Nanobody mutations against an ArnR1-like protein

The target is an ArnR1-like winged helix-turn-helix domain-containing protein from Sulfolobaceae.

Target sequence: MALFNKRKRDKYDIYHDILKACKNNVGGINKTRLMYSANLTFEVANKYLPLLEKCGLIIRKDNLYFITNKGEEVLQKLTRFKEIKGEMKEIVEKLKEELPH

Starting nanobody, numbered sequentially: EVQLVESGGGQVETGGSLRLSCQASGSPANILAIAWFRQRPGKEREFVATIDFGDGIATYGSSVKGRFTISRDNAKSTVYLQMNSLKPEDTAVYYCYAELKDDNSWGQGTQVTVSS

Predicted starting complex, target first:
Amino acid sequence: MALFNKRKRDKYDIYHDILKACKNNVGGINKTRLMYSANLTFEVANKYLPLLEKCGLIIRKDNLYFITNKGEEVLQKLTRFKEIKGEMKEIVEKLKEELPH
Amino acid sequence: EVQLVESGGGQVETGGSLRLSCQASGSPANILAIAWFRQRPGKEREFVATIDFGDGIATYGSSVKGRFTISRDNAKSTVYLQMNSLKPEDTAVYYCYAELKDDNSWGQGTQVTVSS
């Protein structure tokens, strides 16, 4: 029944949500509030936060996370990508209703 | 170094209430926030609630908002999770988590079982 997990976020959705949470918190966001704001489990946060930090998209200072200028540029691209994915999903759903299985 | 001990878990019927306690010992002045996470069988640890030690603001996961309340006692060594209107979906091991400046700490977990 793998198709019933189709609402799980992909890694780009997770990157988007982390960067957006940091951007929305200009004074910095601690790890616990970041996990809540981006809907992260502890394991997902430990997987992705170090990756984003290594790539210079976020920085950690005094246990607060901040988005970088590079991170804001990438966030804009992720936001557009999420929008395009949504449009593709709608088209695919309509095609499935109209075309043979 | 901070050690966390949870208590107050148990079995309760749907619609019932439980109050979990998380007692911190060691160097509590270093705690930035205390949170509760829960882990259902075969699942990752999901966020339940947190209370920030700097501003005192409490934040809740969407599945528990309005039913659960996190609070801190006057002695500032114990954090509580009041769980009302419990549902079978709330059945999990509940973990207390402390965020420190350069580290973090987990409690051992306490089982909450909500029967139909």

All structures and binding outcomes here are computed predictions, untested by experiment.

1. The starting design is the first reference. Its Glu99, in CDR3, lies against target Asn30 and Lys31 and hydrogen-bonds to Thr32 and the backbone of Lys31 and Thr32. Would you expect mutating glutamate 99 to valine to loosen the binder's hold? Yes, the predicted hold loosens. No reliable binding arrangement emerges, plausibly because valine's side chain cannot accept those hydrogen bonds.

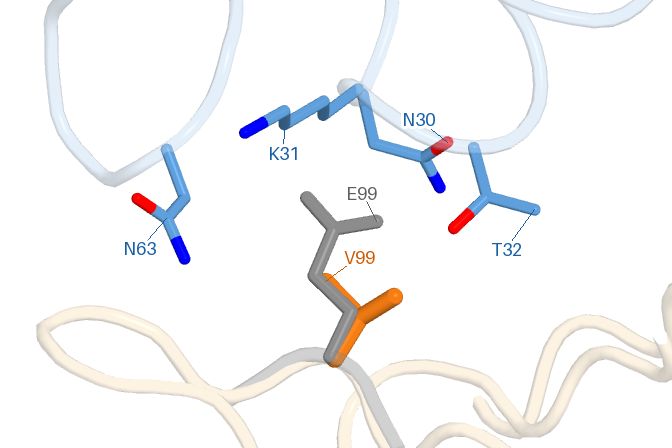
Glutamate 99 (gray) to valine (orange), overlaid on the reference pose, with target Asn30, Lys31, Thr32 and Asn63 in blue. In every panel, a dashed line is a polar contact in that particular model; a bond that most other predictions lack is treated as absent in the text.

2. Is mutating the same hydrogen-bonding glutamate 99 to leucine expected to increase affinity? No, a decrease is expected. The binder's placement is again uncertain. Leucine is closer to glutamate in size, which suggests that bulk cannot substitute for the carboxylate.

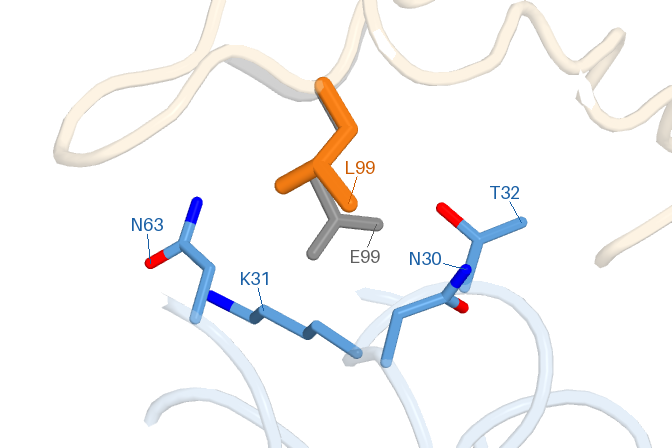
Glutamate 99 to leucine, overlaid on the reference pose, with target Asn30, Lys31, Thr32 and Asn63.

3. What does mutating binder glutamate 99 to alanine, trimming the side chain that reaches target Lys31 and Thr32, do to binding? It impairs predicted binding and leaves the complex poorly defined. Nonpolar replacements of three sizes all fare worse, pointing to the lost polar contacts as the cause.

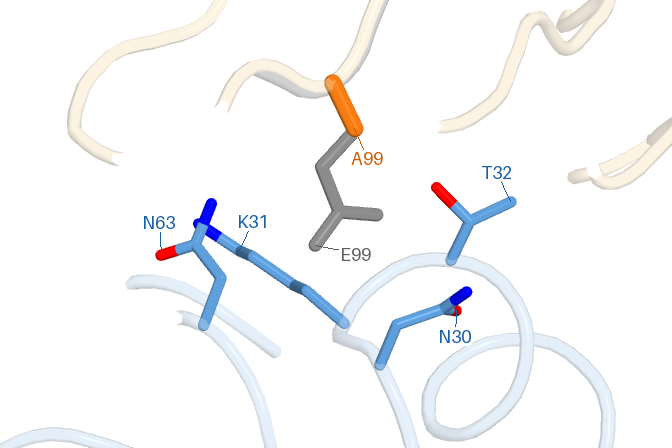
Glutamate 99 to alanine, overlaid on the reference pose, with target Asn30, Lys31, Thr32 and Asn63.

4. Binder Ile57, in CDR2, only grazes target Arg33. Does mutating isoleucine 57 to glutamate send predicted binding up, down or flat? Flat, so the reference stays. Glu57 forms a salt bridge with Arg33, but the cost of drawing charged groups away from water may cancel the benefit.

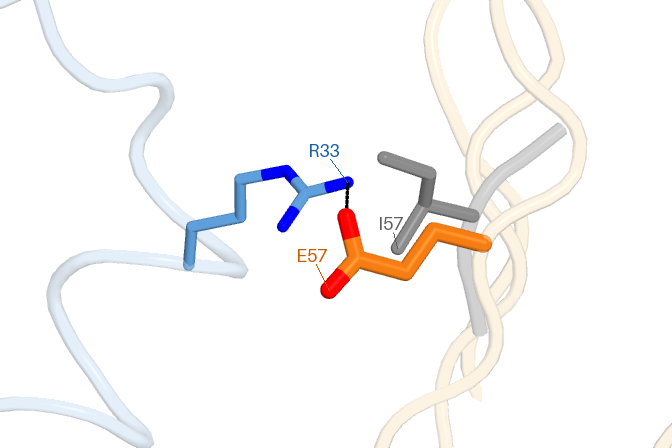
Isoleucine 57 to glutamate, with target Arg33.

5. Binder Asp52, in CDR2, rests against target Arg33 in a salt bridge. Binder Leu32 in CDR1 brushes target Asn63, Ile57 brushes target Arg33, and Lys101 in CDR3 brushes target Asp62 and Asn63. Is a candidate combining leucine 32 to asparagine, aspartate 52 to glutamate, isoleucine 57 to valine and lysine 101 to glutamine predicted to strengthen or weaken binding? It is predicted to weaken it, with no dependable pose. A longer acid at 52 might misplace the bridge, but no single mutation can be blamed.

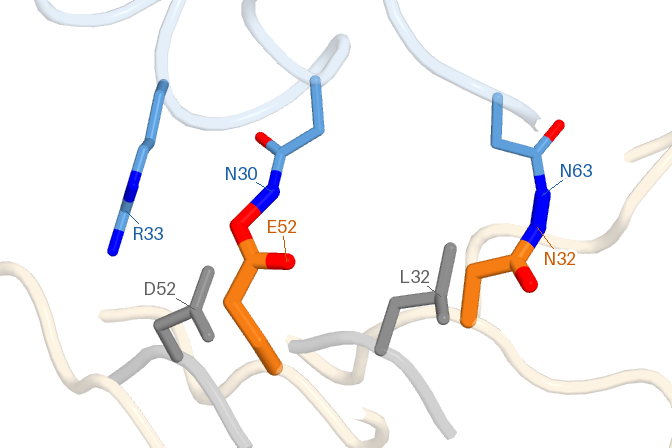
Aspartate 52 to glutamate and leucine 32 to asparagine, with target Asn30, Arg33 and Asn63.

6. What would you expect from mutating only aspartate 52 to proline, at the binder's bridge to target Arg33? Expect weaker binding. The candidate finds no convincing fit. Proline removes the charge and constrains the backbone, and either could be responsible.

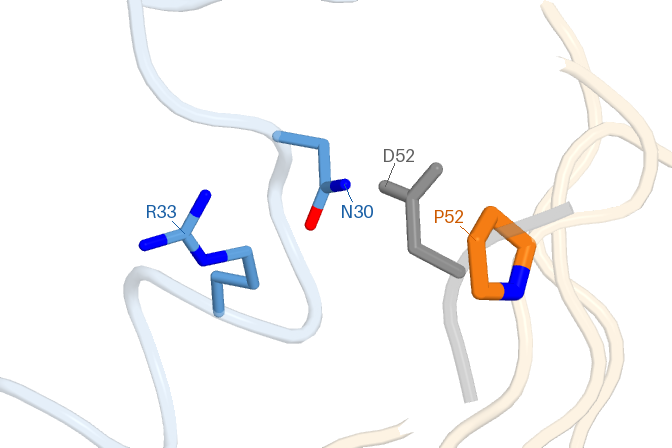
Aspartate 52 to proline, with target Asn30 and Arg33.

7. Would you expect mutating that salt-bridging aspartate 52 to serine to loosen the hold? Yes, the modelled hold loosens, and the pose is uncertain. Serine is small and polar without proline's constraint, so aspartate's charge probably matters here.

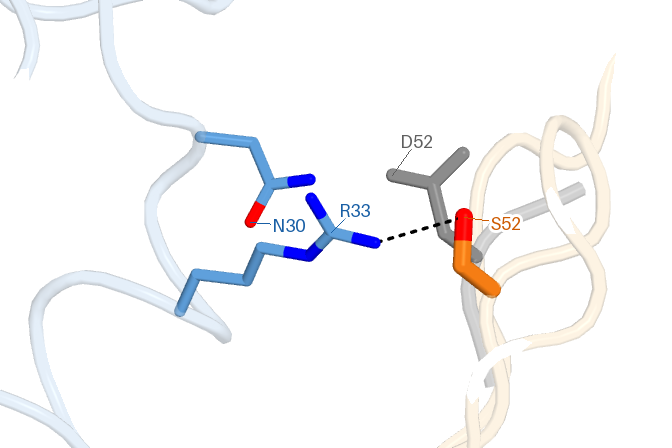
Aspartate 52 to serine, with target Asn30 and Arg33.

8. Binder Leu100, in CDR3, hydrogen-bonds through its backbone to target Asn63. Is mutating leucine 100 to threonine expected to increase affinity? Yes, a large increase is expected, and this candidate becomes the reference. The backbone bond persists, binder Asn104 gains a hydrogen bond to Asn63, and binder Glu99 adds a hydrogen bond to target Asn30 and packing against Thr32. Because the gains lie at other residues, threonine, whose branched side chain favors an extended backbone, may act by settling the loop.

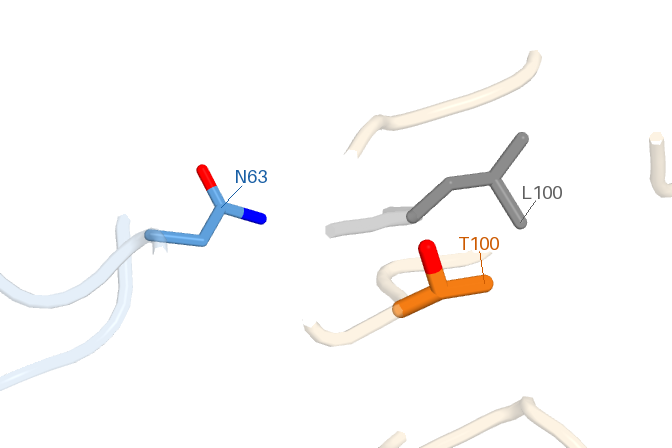
Leucine 100 to threonine, with target Asn63.

9. Binder Asp103, in CDR3, makes only glancing contact with target Asn63. What does mutating aspartate 103 to glycine do to binding? It greatly impairs predicted binding. Gly103 still skims Asn63, but binder Glu99 loses its hydrogen bond to target Asn30, and binder Lys101 loses its packing against target Asp62. Glycine's flexibility may unsettle the whole loop.

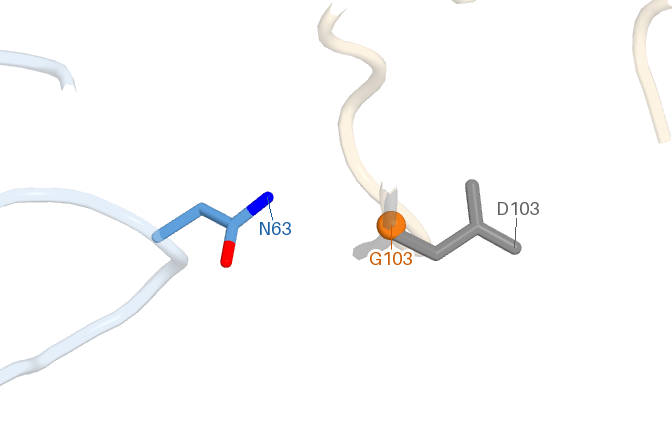
Aspartate 103 to glycine, with target Asn63.

10. Binder Asp55, in CDR2, pairs with target Arg33 in the starting design but has no steady contact in the reference. Does mutating aspartate 55 to glutamate send predicted binding up, down or flat? Sharply down, with no reliable pose. The contacts do not explain this, though the shorter side chain may support the loop's shape.

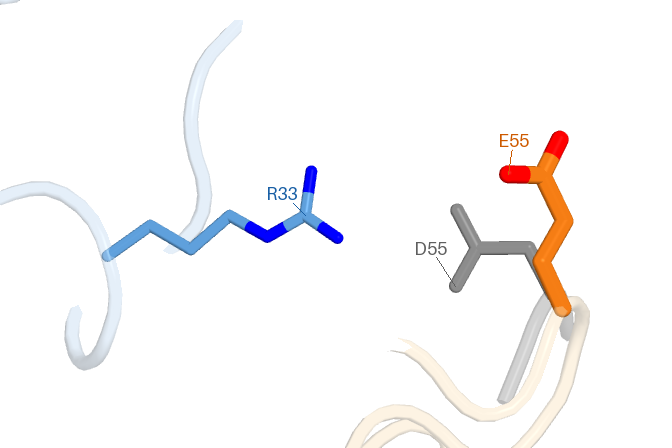
Aspartate 55 to glutamate, with target Arg33.

11. Binder Ala35, in CDR1, just reaches target Thr32. Is mutating alanine 35 to leucine predicted to strengthen or weaken binding? It is predicted to weaken it greatly, and the binder no longer docks convincingly. Leucine probably crowds a spot where binder Phe47, Thr50 and Glu99 already gather around Thr32.

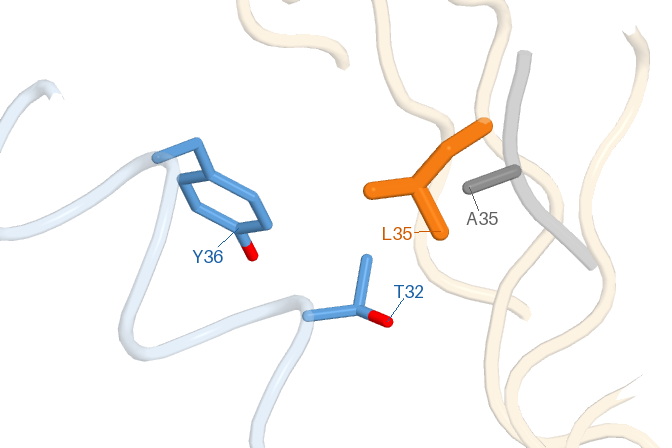
Alanine 35 to leucine, with target Thr32 and Tyr36.

12. Binder Ile57 has no lasting target contact in the reference. What would you expect from mutating isoleucine 57 to arginine? Expect stronger binding, making this the new reference. Arg57 sits near the like charge of target Arg33, yet binder Thr59 gains a hydrogen bond to Arg33, and binder Lys101 gains a backbone-to-backbone bond with target Asn63. Since glutamate here brings no gain in the starting design, indirect adjustments seem to matter more than charge pairing.

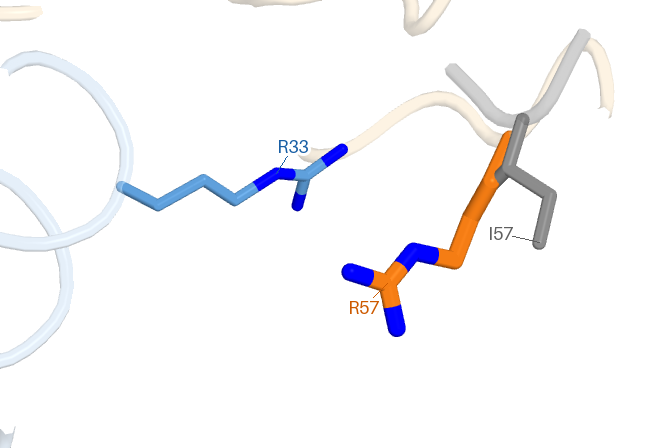
Isoleucine 57 to arginine, with target Arg33.

13. Binder Asn104, in CDR3, hydrogen-bonds to target Asn63. Would you expect mutating asparagine 104 to arginine to loosen the hold? Yes, the predicted hold loosens greatly, leaving no trustworthy pose. Arginine is probably too long to reproduce that bond and may bring unwelcome positive charge toward target Lys31.

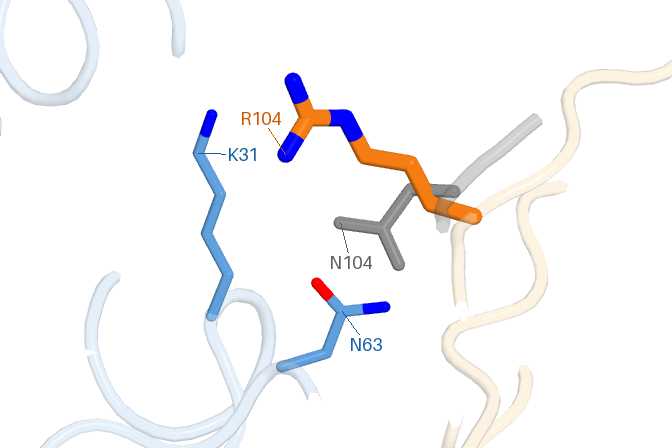
Asparagine 104 to arginine, with target Lys31 and Asn63.

14. In the binder's CDR3, Tyr97 leans on target Phe42 and Lys101 on target Asp62. Binder Lys101 and Asn104 hydrogen-bond to target Asn63, which Asp103 grazes. Is combining tyrosine 97 to methionine, lysine 101 to leucine, aspartate 103 to tryptophan and asparagine 104 to isoleucine expected to increase affinity? No, a large decrease is expected, and the binder's position is unresolved. Hydrophobic side chains likely suit this polar patch poorly, and an aromatic partner for Phe42 is also removed, but the effects cannot be separated.

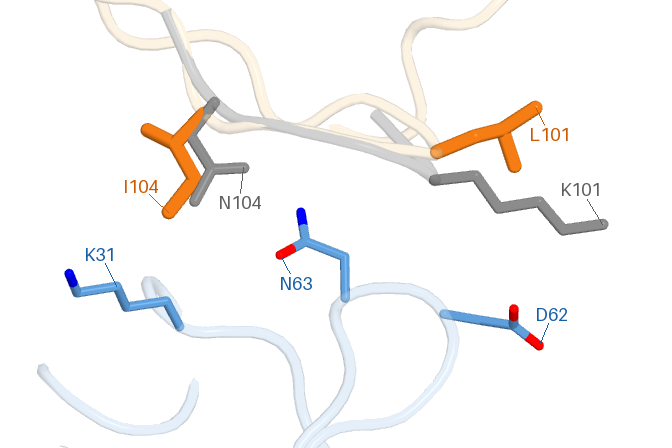
Lysine 101 to leucine and asparagine 104 to isoleucine, overlaid on the reference pose, with target Lys31, Asp62 and Asn63.

15. Binder Ala29 and Ile34, in CDR1, make no steady target contact. Binder Glu99 hydrogen-bonds across target Asn30, Lys31 and Thr32, while Asp102 in CDR3 skims target Asn63. What does combining alanine 29 to serine, isoleucine 34 to leucine, glutamate 99 to aspartate and aspartate 102 to threonine do to binding? It enhances predicted binding, and all four mutations enter the reference. Asp99 keeps the hydrogen bonds to Lys31 and Thr32 and touches Asn30 without bonding to it. Ser29 and Leu34 stay off the interface, Thr102 still skims Asn63, and binder Tyr97 gains packing against target Met35. The retained carboxylate likely explains why position 99 tolerates this change, but no one mutation can take the credit.

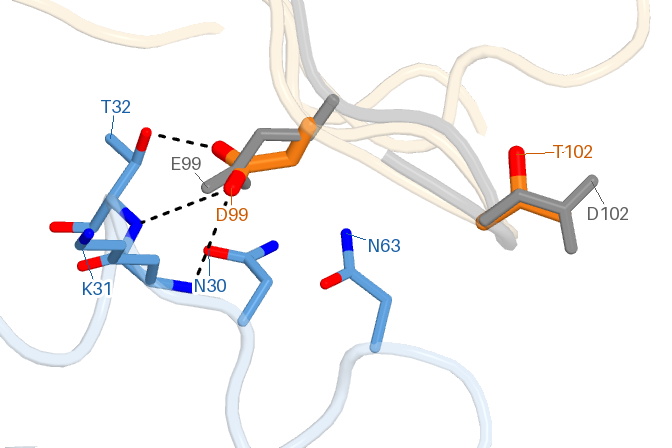
Glutamate 99 to aspartate and aspartate 102 to threonine, with target Asn30, Lys31, Thr32 and Asn63.

16. Binder Leu32 and Ala35 lightly touch target Leu64 and Thr32, respectively. Binder Arg57 lies near target Arg33, and Asp99 bonds to target Lys31 and Thr32. Does combining leucine 32 to phenylalanine, alanine 35 to leucine, arginine 57 to glutamate and aspartate 99 to alanine send predicted binding up, down or flat? Far down, with no well-defined complex. Leu35 and Ala99 each hurt alone in earlier candidates, so crowding and lost hydrogen bonds are likely contributors.

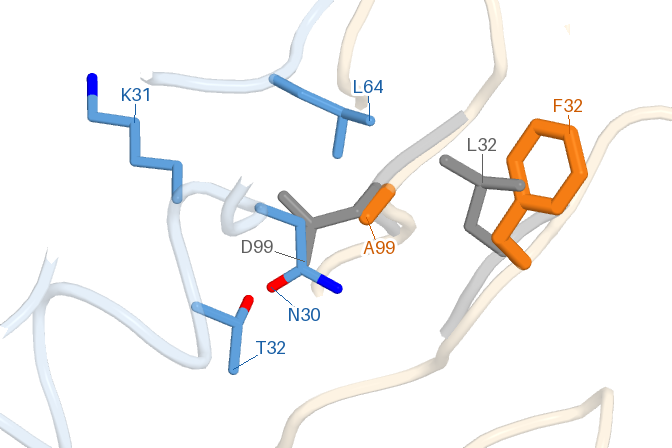
Aspartate 99 to alanine and leucine 32 to phenylalanine, overlaid on the reference pose, with target Asn30, Lys31, Thr32 and Leu64.

17. Is mutating only binder leucine 32 to phenylalanine, at that light contact with target Leu64, predicted to strengthen or weaken binding? Neither; predicted binding stays about the same, and the reference stands. Phe32 nestles against target Asn30, Asn63 and Leu64, and binder Lys101 gains packing against target Asp62. However, binder Phe37 loses its packing against target Thr32, so gains and losses may cancel.

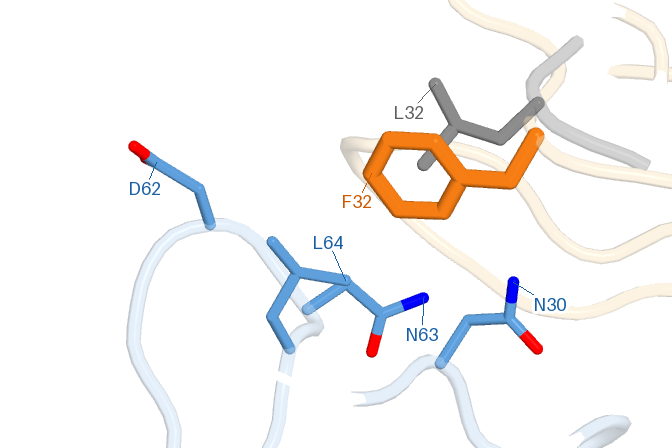
Leucine 32 to phenylalanine, with target Asn30, Asp62, Asn63 and Leu64.

The best design is candidate 15, predicted to bind far better than the start. It carries Thr100 and Arg57 from earlier references, together with Ser29, Leu34, Asp99 and Thr102.

Final sequence: EVQLVESGGGQVETGGSLRLSCQASGSPSNILALAWFRQRPGKEREFVATIDFGDGRATYGSSVKGRFTISRDNAKSTVYLQMNSLKPEDTAVYYCYADTKTDNSWGQGTQVTVSS

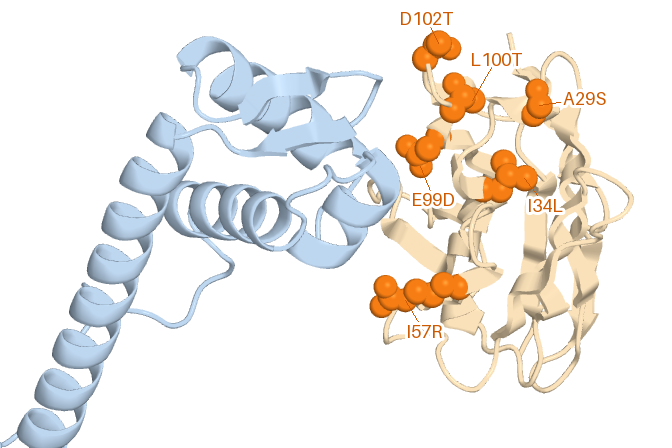
The final complex, with the target pale blue, the binder pale orange and side chains that differ from the start as orange spheres.

The predictions favor a carboxylate at binder position 99, facing the backbone of target Lys31 and Thr32, and aspartate at 52 to pair with target Arg33. Around target Asn63 they favor a polar CDR3 with Thr100, Asp103 and Asn104. They also prefer a small residue at binder position 35, aspartate at 55 and, despite the nearby positive charge, arginine at 57.

The rest of the modelled interface is largely aromatic. Binder Phe37, Phe47, Tyr97 and Trp106, helped by Thr50 and Thr59, cover target Thr32, Met35, Tyr36 and Phe42, while framework residues Glu44 and Arg45 make polar contacts with target Thr41 through Glu43. None of these is mutated alone, so their importance is inferred from contacts.

The predictions disfavor nonpolar residues at binder position 99, loss of the charge at 52, bulk at 35, glycine at 103, arginine at 104 and a broadly hydrophobic CDR3. An added salt bridge or extra packing does not by itself ensure better predicted binding.